Engineer: What is the target, and where does the binder sit on it?

Analyst: It is a biotin/lipoyl-containing protein from Deinococcus, possibly just one domain of it. The binder, a nanobody, is modelled against a strand and its neighbouring loops. Every structure and binding outcome here is computed, not measured.

Engineer: The target sequence is: ATELKLPDVGDNIEQGTVVTALVKAGDSVTEGQPIIEIGTDKAVIEVPAEVTGTVEAVNGTVGDTVKVGGVIATLRGGTSTPAAPARG

The starting nanobody is: EVQLVESGGGVVQPGGSLRLSCVASRISIRHDIMAWYRQTPGNQRDWLATIFSSGRAGYADSVKGRFTVSRDNAKNTVYLQMNSLRPEDTALYYCRDMIYGYWGQGTLVTVSS

Predicted starting complex, target first:
């Protein structure tokens, strides 16, 4: 599984609050797709999926606090196989 | 103080092409993740494309194959090349910094015959 973590969002911000979970466990996501919105004192940021795959878990619900560096979601997937027309 | 400024919007016919630019000030995009969104009247902000600092890009299904995001770190600029435009692509297009959360002011694209 690939862990998606809350990135550093500024010098004086150590955590954020989940504003919106844009996906839930079981959903398919595309690399680059925003999956969760985190509110800080200064902005609402959206954290994108780093791989194409399926959401395994979202760590937090609306209103929960997430620390910088903390895991906000886990994704199952990441295709390692080029598109093959039939079986490989 | 940080600014993202989009440009390149305009009126085009269906099937046409436009290239949008997003110039960043007061931050470097070199190690940043940048994205394009659009918003139509009636309020929905839709994610379109993300470009990672590595140059890898991801696209929403609605634009995959028609839009291409790219970056030029030397010019601190992100581009969105839009081909095969359709009337439903009419929207206000925004650039976003996904690490720090800044938005641009938007550039209007109208696709109309």
């Amino acid at each position: 599984a690939t862990e998606l973590k809350l990135p550093d969002v500024g010098d004086n911000i150590e955590q954020g609050t989940v504003v919106t979970a844009l996906v839930k466990a079981g959903d398919s996501v595309t690399e680059g797709q925003p999956i969760i919105e985190i509110g800080t004192d200064k902005a609402v940021i959206e954290v994108p999926a780093e791989v194409t795959g399926t959401v395994e878990a979202v760590n937090g619900t609306v209103g929960d606090t997430v620390k910088v560096g903390g895991v906000i979601a886990t994704l199952r997937g990441g295709t390692s196989t080029p598109a093959a027309p039939a079986r490989g | 103080e940080v600014q993202l400024v989009e440009s390149g919007g305009g009126v085009v016919q269906p099937g046409g092409s436009l290239r949008l630019s997003c110039v960043a000030s007061r931050i470097s995009i070199r190690h940043d993740i940048m994205a394009w969104y659009r918003q139509t009247p009636g309020n929905q902000r839709d994610w379109l494309a993300t470009i990672f600092s590595s140059g890898r890009a991801g696209y929403a299904d609605s634009v995959k194959g028609r839009f291409t995001v790219s970056r030029d770190n030397a010019k601190n600029t992100v581009y969105l090349q839009m081909n095969s435009l359709r009337p439903e692509d009419t929207a206000l297009y925004y650039c976003r910094d996904m690490i720090y959360g800044y938005w641009g002011q938007g550039t209007l694209v109208t696709v109309s015959s």

Numbering runs sequentially along each chain, not by an antibody scheme. Each trial modifies the best design so far, the template. What does Thr50Trp do in the binder's CDR2?

Analyst: Thr50 rests against the target's Gly32 and hydrogen-bonds to its backbone. The variant scores far below the template and has no reliable docked position. Tryptophan is probably too large for such a close approach.

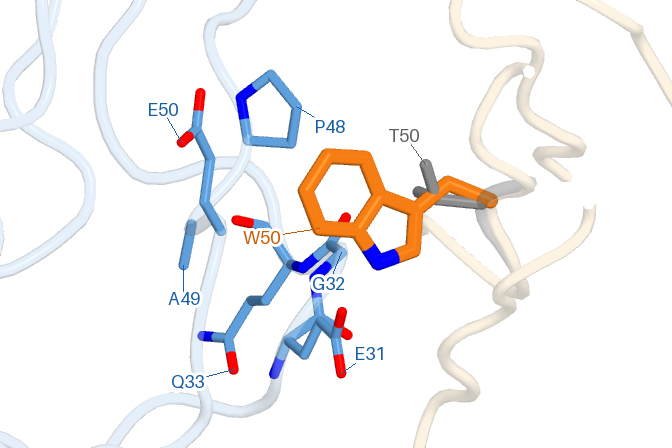
Thr50Trp overlaid on the template's pose near target Glu31, Gly32 and Gln33, with the old side chain gray, the new one orange and target residues blue. The close-ups each come from a single predicted structure, whose polar contacts are dashed; the text follows the consensus of the predictions, so the two can differ.

Engineer: And Thr50Phe?

Analyst: This replaces the same contact with Gly32, and comes out far behind in the prediction. Its placement is uncertain. Phenylalanine is bulky and cannot supply the side-chain hydrogen bond, and either could matter.

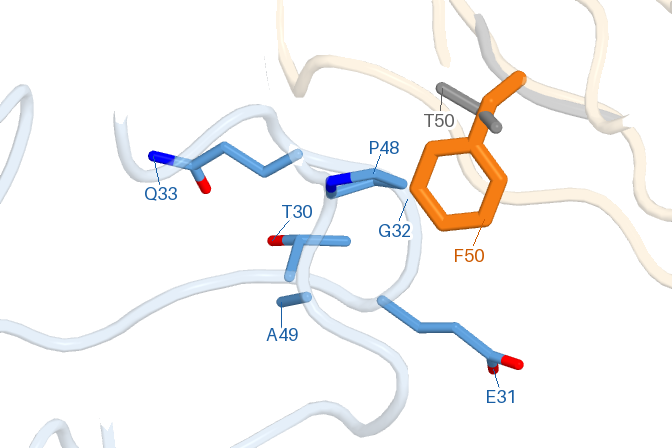
Thr50Phe overlaid on the template's pose near target Thr30, Gly32 and Gln33.

Engineer: What about Thr50Asp?

Analyst: Aspartate takes the place of the hydroxyl facing Gly32. It is far less likely to bind, by the model, and finds no convincing pose. It normally cannot donate a hydrogen bond, and its charge may be unwelcome near the target's Glu31.

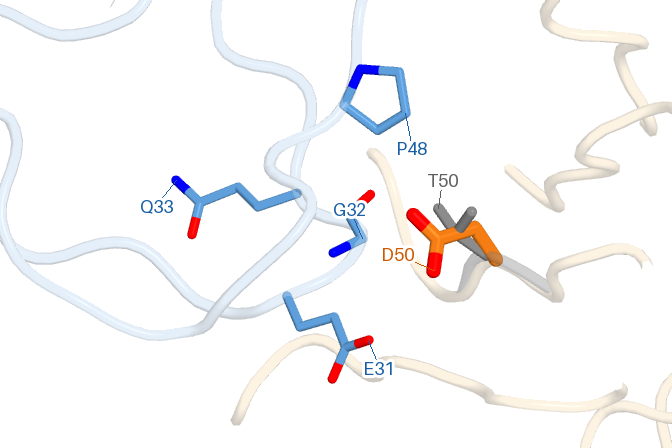
Thr50Asp overlaid on the template's pose near target Glu31 and Gly32.

Engineer: How does Gly58His fare, also in CDR2?

Analyst: Gly58 only grazes the target's Glu31. The replacement is far inferior by the score, with no dependable binding geometry. There may be no room for a ring here.

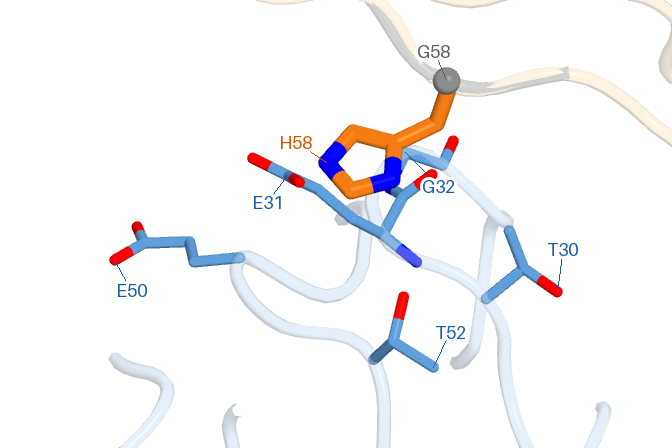
Gly58His overlaid on the template's pose near target Thr30, Glu31 and Gly32.

Engineer: What happens with Arg96Tyr in CDR3?

Analyst: Arg96 lies against the target's Glu46, forms a salt bridge with it, and hydrogen-bonds to the backbone of Val44. The variant scores about level with the template, which stays. Tyr96 contacts Glu46 and hydrogen-bonds to its backbone, while the binder's Tyr100 loses its packing on target Val9. The salt bridge appears dispensable.

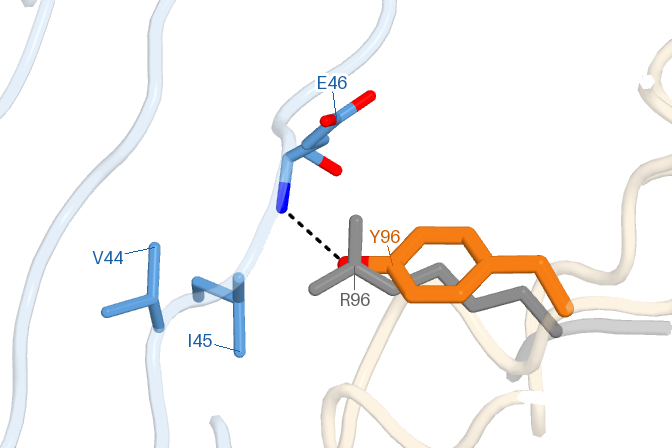
Arg96Tyr beside target Val44, Ile45 and Glu46.

Engineer: And Gly58Ala?

Analyst: This adds a methyl group where glycine brushes Glu31. It comes out far behind in the prediction and cannot be placed with confidence. Together with histidine, that suggests either very little space or a backbone shape that needs glycine.

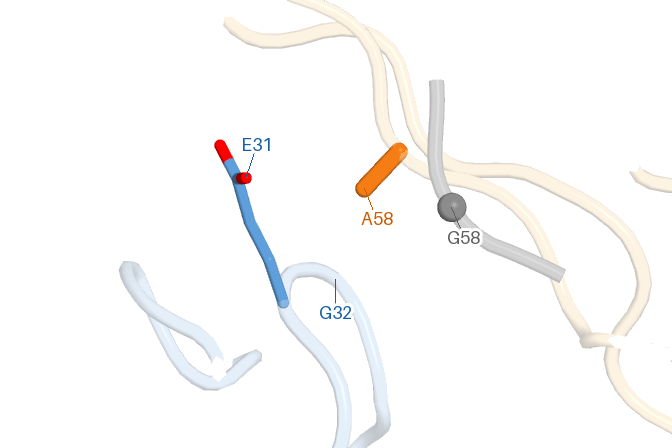
Gly58Ala near target Glu31 and Gly32.

Engineer: What does Tyr100Leu do in CDR3?

Analyst: Tyr100 sits against the target's Val9. The variant scores above the template and becomes the new one. Leu100 makes only glancing contact with target Val9, Ala43 and Ile45, but the binder's Ile99 now packs against Val9. The smaller side chain may let its neighbour settle onto this hydrophobic patch.

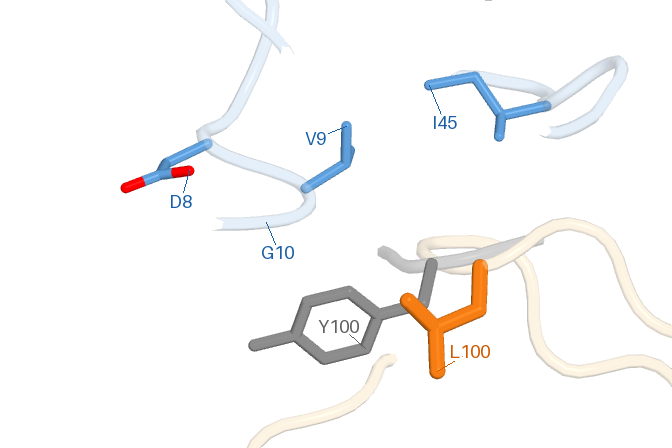
Tyr100Leu beside target Val9 and Ile45.

Engineer: How about Met98Leu, in the same loop?

Analyst: Met98 lies across the target's Pro34, Glu46 and Pro48. The prediction is essentially unchanged, so methionine stays. Leu98 keeps the packing on Pro48 and makes a backbone-to-backbone hydrogen bond with Glu46. Near the target's C-terminus, Arg87 gains a salt bridge with binder Asp32 and contact with binder Leu100. The gains may simply offset the lost packing.

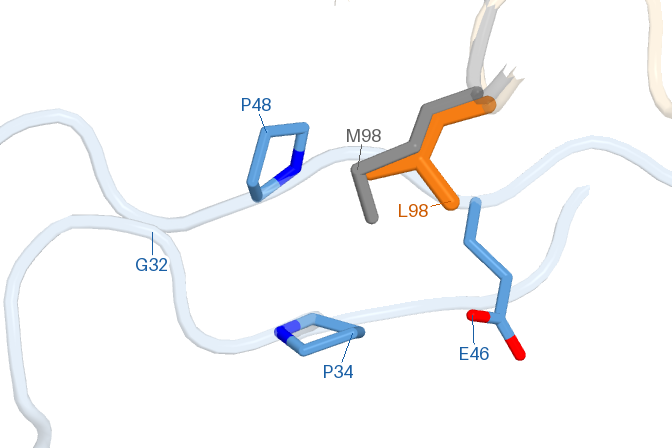
Met98Leu beside target Pro34, Glu46 and Pro48.

Engineer: And Ile99Leu?

Analyst: In the current template, Ile99 leans on the target's Val9. The replacement is superior by the score and is carried forward. Leu99 rests on target Pro7 instead. Leucine branches farther from the backbone than isoleucine, which may fit this nonpolar surface better.

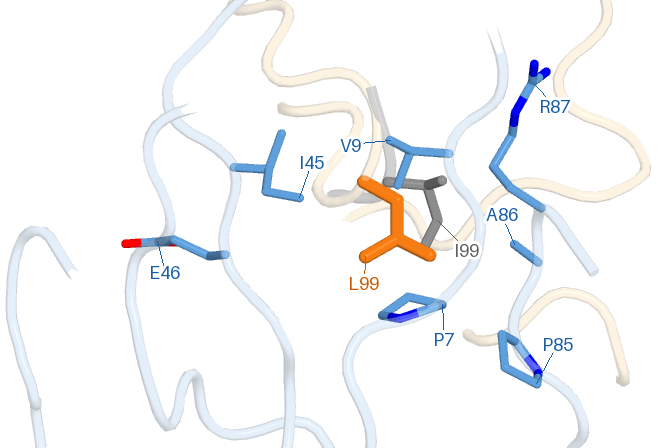
Ile99Leu beside target Pro7, Val9 and Ile45.

Engineer: What comes of Leu99Tyr?

Analyst: Leu99 contacts Pro7. Tyrosine is less likely to bind, by the model, so leucine remains. Tyr99 reaches both Pro7 and Val9, so the contacts alone don't explain the drop. The large, polar-tipped ring may fit less comfortably.

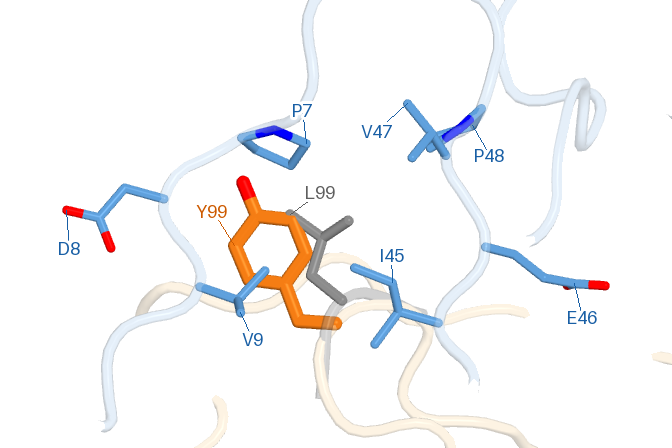
Leu99Tyr beside target Pro7, Val9 and Val47.

Engineer: What does Thr50Tyr give on this template?

Analyst: Thr50 still touches Gly32 and bonds to its backbone. The variant scores far below the template, and no trustworthy pose emerges. Tyrosine has a hydroxyl, but at the end of a ring that probably cannot fit where threonine does.

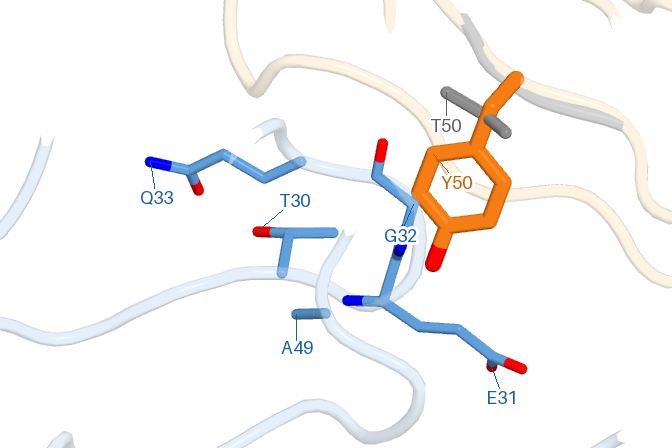
Thr50Tyr overlaid on the template's pose near target Glu31, Gly32 and Gln33.

Engineer: And Phe52Ile, also in CDR2?

Analyst: Phe52 covers the target's Glu31, Gly32 and Pro48. Isoleucine is far inferior by the score and leaves the docking uncertain. A flat ring can lie closely over the exposed backbone at a glycine, which a branched side chain probably cannot match.

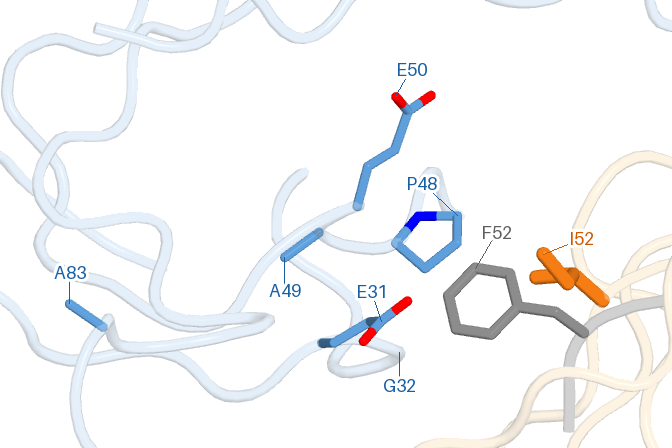
Phe52Ile near target Glu31, Gly32 and Pro48.

Engineer: How does Arg96Asn turn out?

Analyst: Arg96 still has its salt bridge and packing with Glu46, and its hydrogen bond to the Val44 backbone. The variant comes out ahead in the prediction and becomes the template. Asn96 hardly reaches Glu46, but the binder's Met98 and framework Trp103 now pack against that residue, while Phe52 loses contact with target Pro48. A short side chain may give its neighbours room, which the large tyrosine would not.

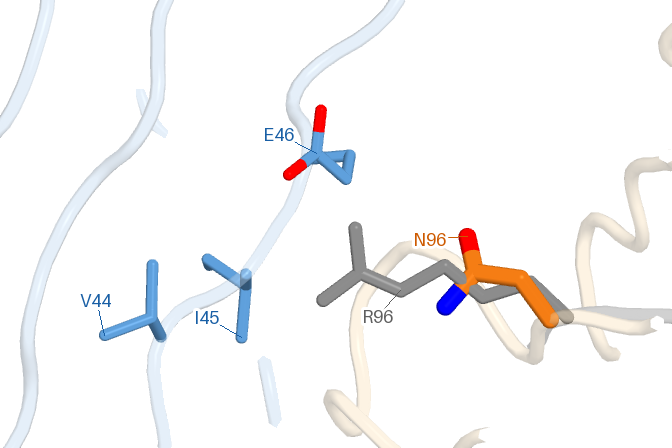
Arg96Asn beside target Val44, Ile45 and Glu46.

Engineer: What about Thr50Asn?

Analyst: Asparagine replaces the threonine bonded to Gly32. It is far less likely to bind, by the model, with no settled position on the target. Its amide can donate a hydrogen bond, but probably has the wrong reach or angle.

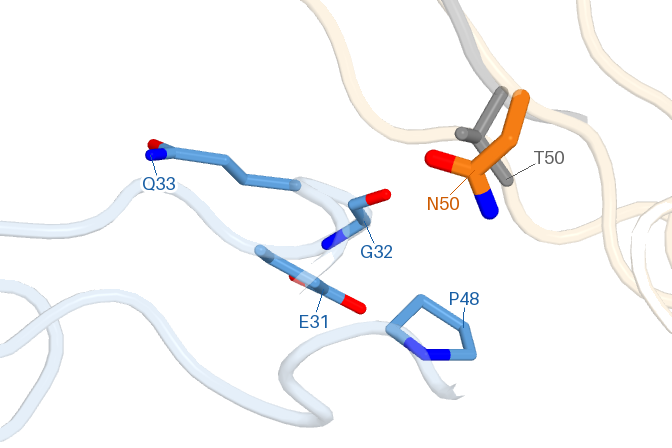
Thr50Asn overlaid on the template's pose near target Gly32 and Gln33.

Engineer: And Ile33Val in CDR1?

Analyst: Ile33 rests on the target's Pro48. The two designs are comparable by the score, and isoleucine is kept. The shorter Val33 only skims Pro48, suggesting that snug packing here contributes little.

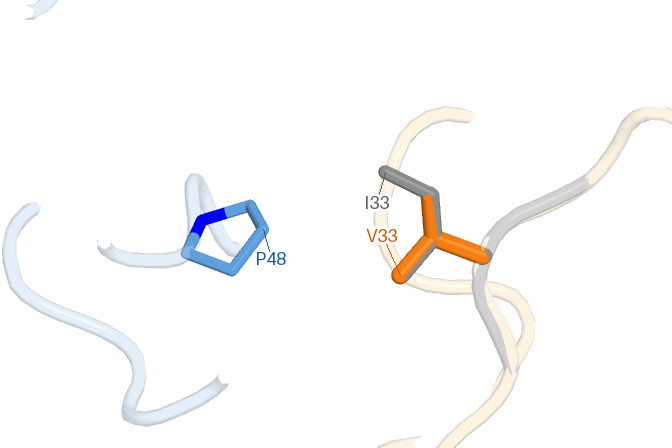
Ile33Val beside target Pro48.

Engineer: What does Thr50Ser do?

Analyst: Threonine again starts with its packing and hydrogen bond at Gly32. Serine comes out about even in the prediction, so the template is unchanged. Ser50 preserves both interactions. Given the other replacements here, a hydroxyl close to the backbone seems to be what counts, with threonine's methyl optional.

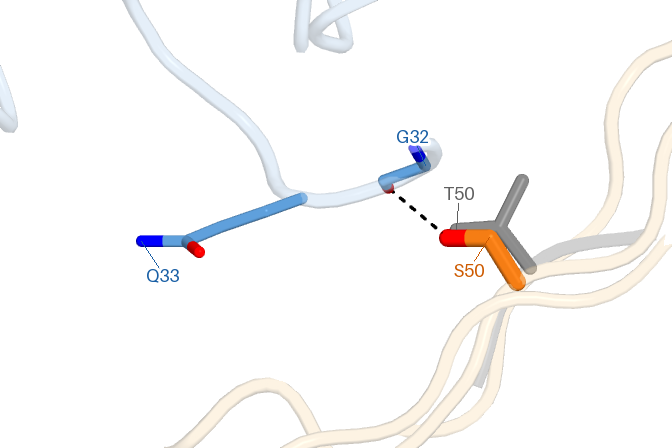
Thr50Ser beside target Gly32 and Gln33.

Engineer: And Ser54Asn in CDR2?

Analyst: Ser54 has no consistent contact with the target. The variant is about as likely to bind, by the model, and serine stays. Asn54 makes no lasting contact either, which probably explains the indifference.

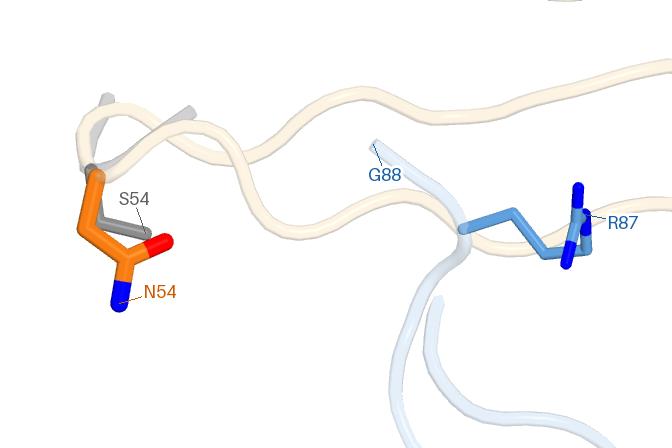
Ser54Asn with target Arg87 and Gly88.

Engineer: Which design is best overall?

Analyst: The one carrying Arg96Asn + Ile99Leu + Tyr100Leu. It scores far above the starting nanobody, and its interface is predicted with confidence. Its sequence is: EVQLVESGGGVVQPGGSLRLSCVASRISIRHDIMAWYRQTPGNQRDWLATIFSSGRAGYADSVKGRFTVSRDNAKNTVYLQMNSLRPEDTALYYCNDMLLGYWGQGTLVTVSS

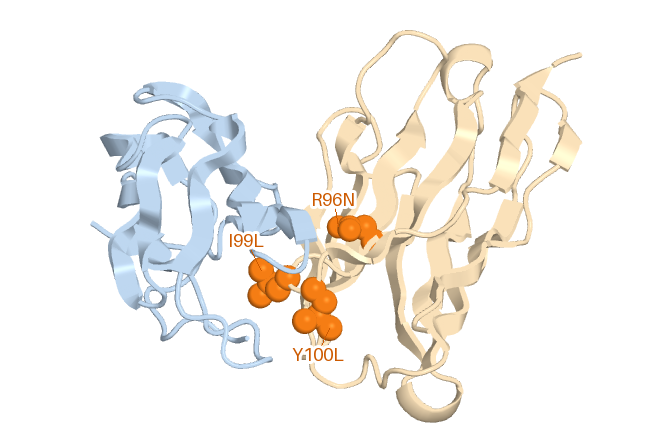
The whole final complex, with the target pale blue, the binder pale orange and side chains that differ from the start as orange spheres.

Engineer: So what does this target want from a binder?

Analyst: At the target's loop from Thr30 to Pro34, the predictions favor a close fit from CDR2: threonine or serine at binder position 50, the ring of Phe52, and glycine at 58. They disfavor aromatics, aspartate or asparagine at 50, isoleucine at 52, and even alanine at 58. Framework Trp47 also lies along this loop and hydrogen-bonds to the Gly32 backbone, and binder Arg56 forms a salt bridge with Glu31, though neither is varied in these trials.

Around the target's Glu46, the predictions favor a short asparagine at binder position 96 over arginine, despite the lost salt bridge. Glu46 is then met by the binder's Met98, Trp103 and hydrogen-bonding Tyr37, the last two also untested. Leucine is tolerated at 98, as is valine at 33 beside target Pro48.

On the hydrophobic patch around target Pro7, Val9 and Val47, the predictions favor leucine at binder positions 99 and 100, and disfavor tyrosine at either.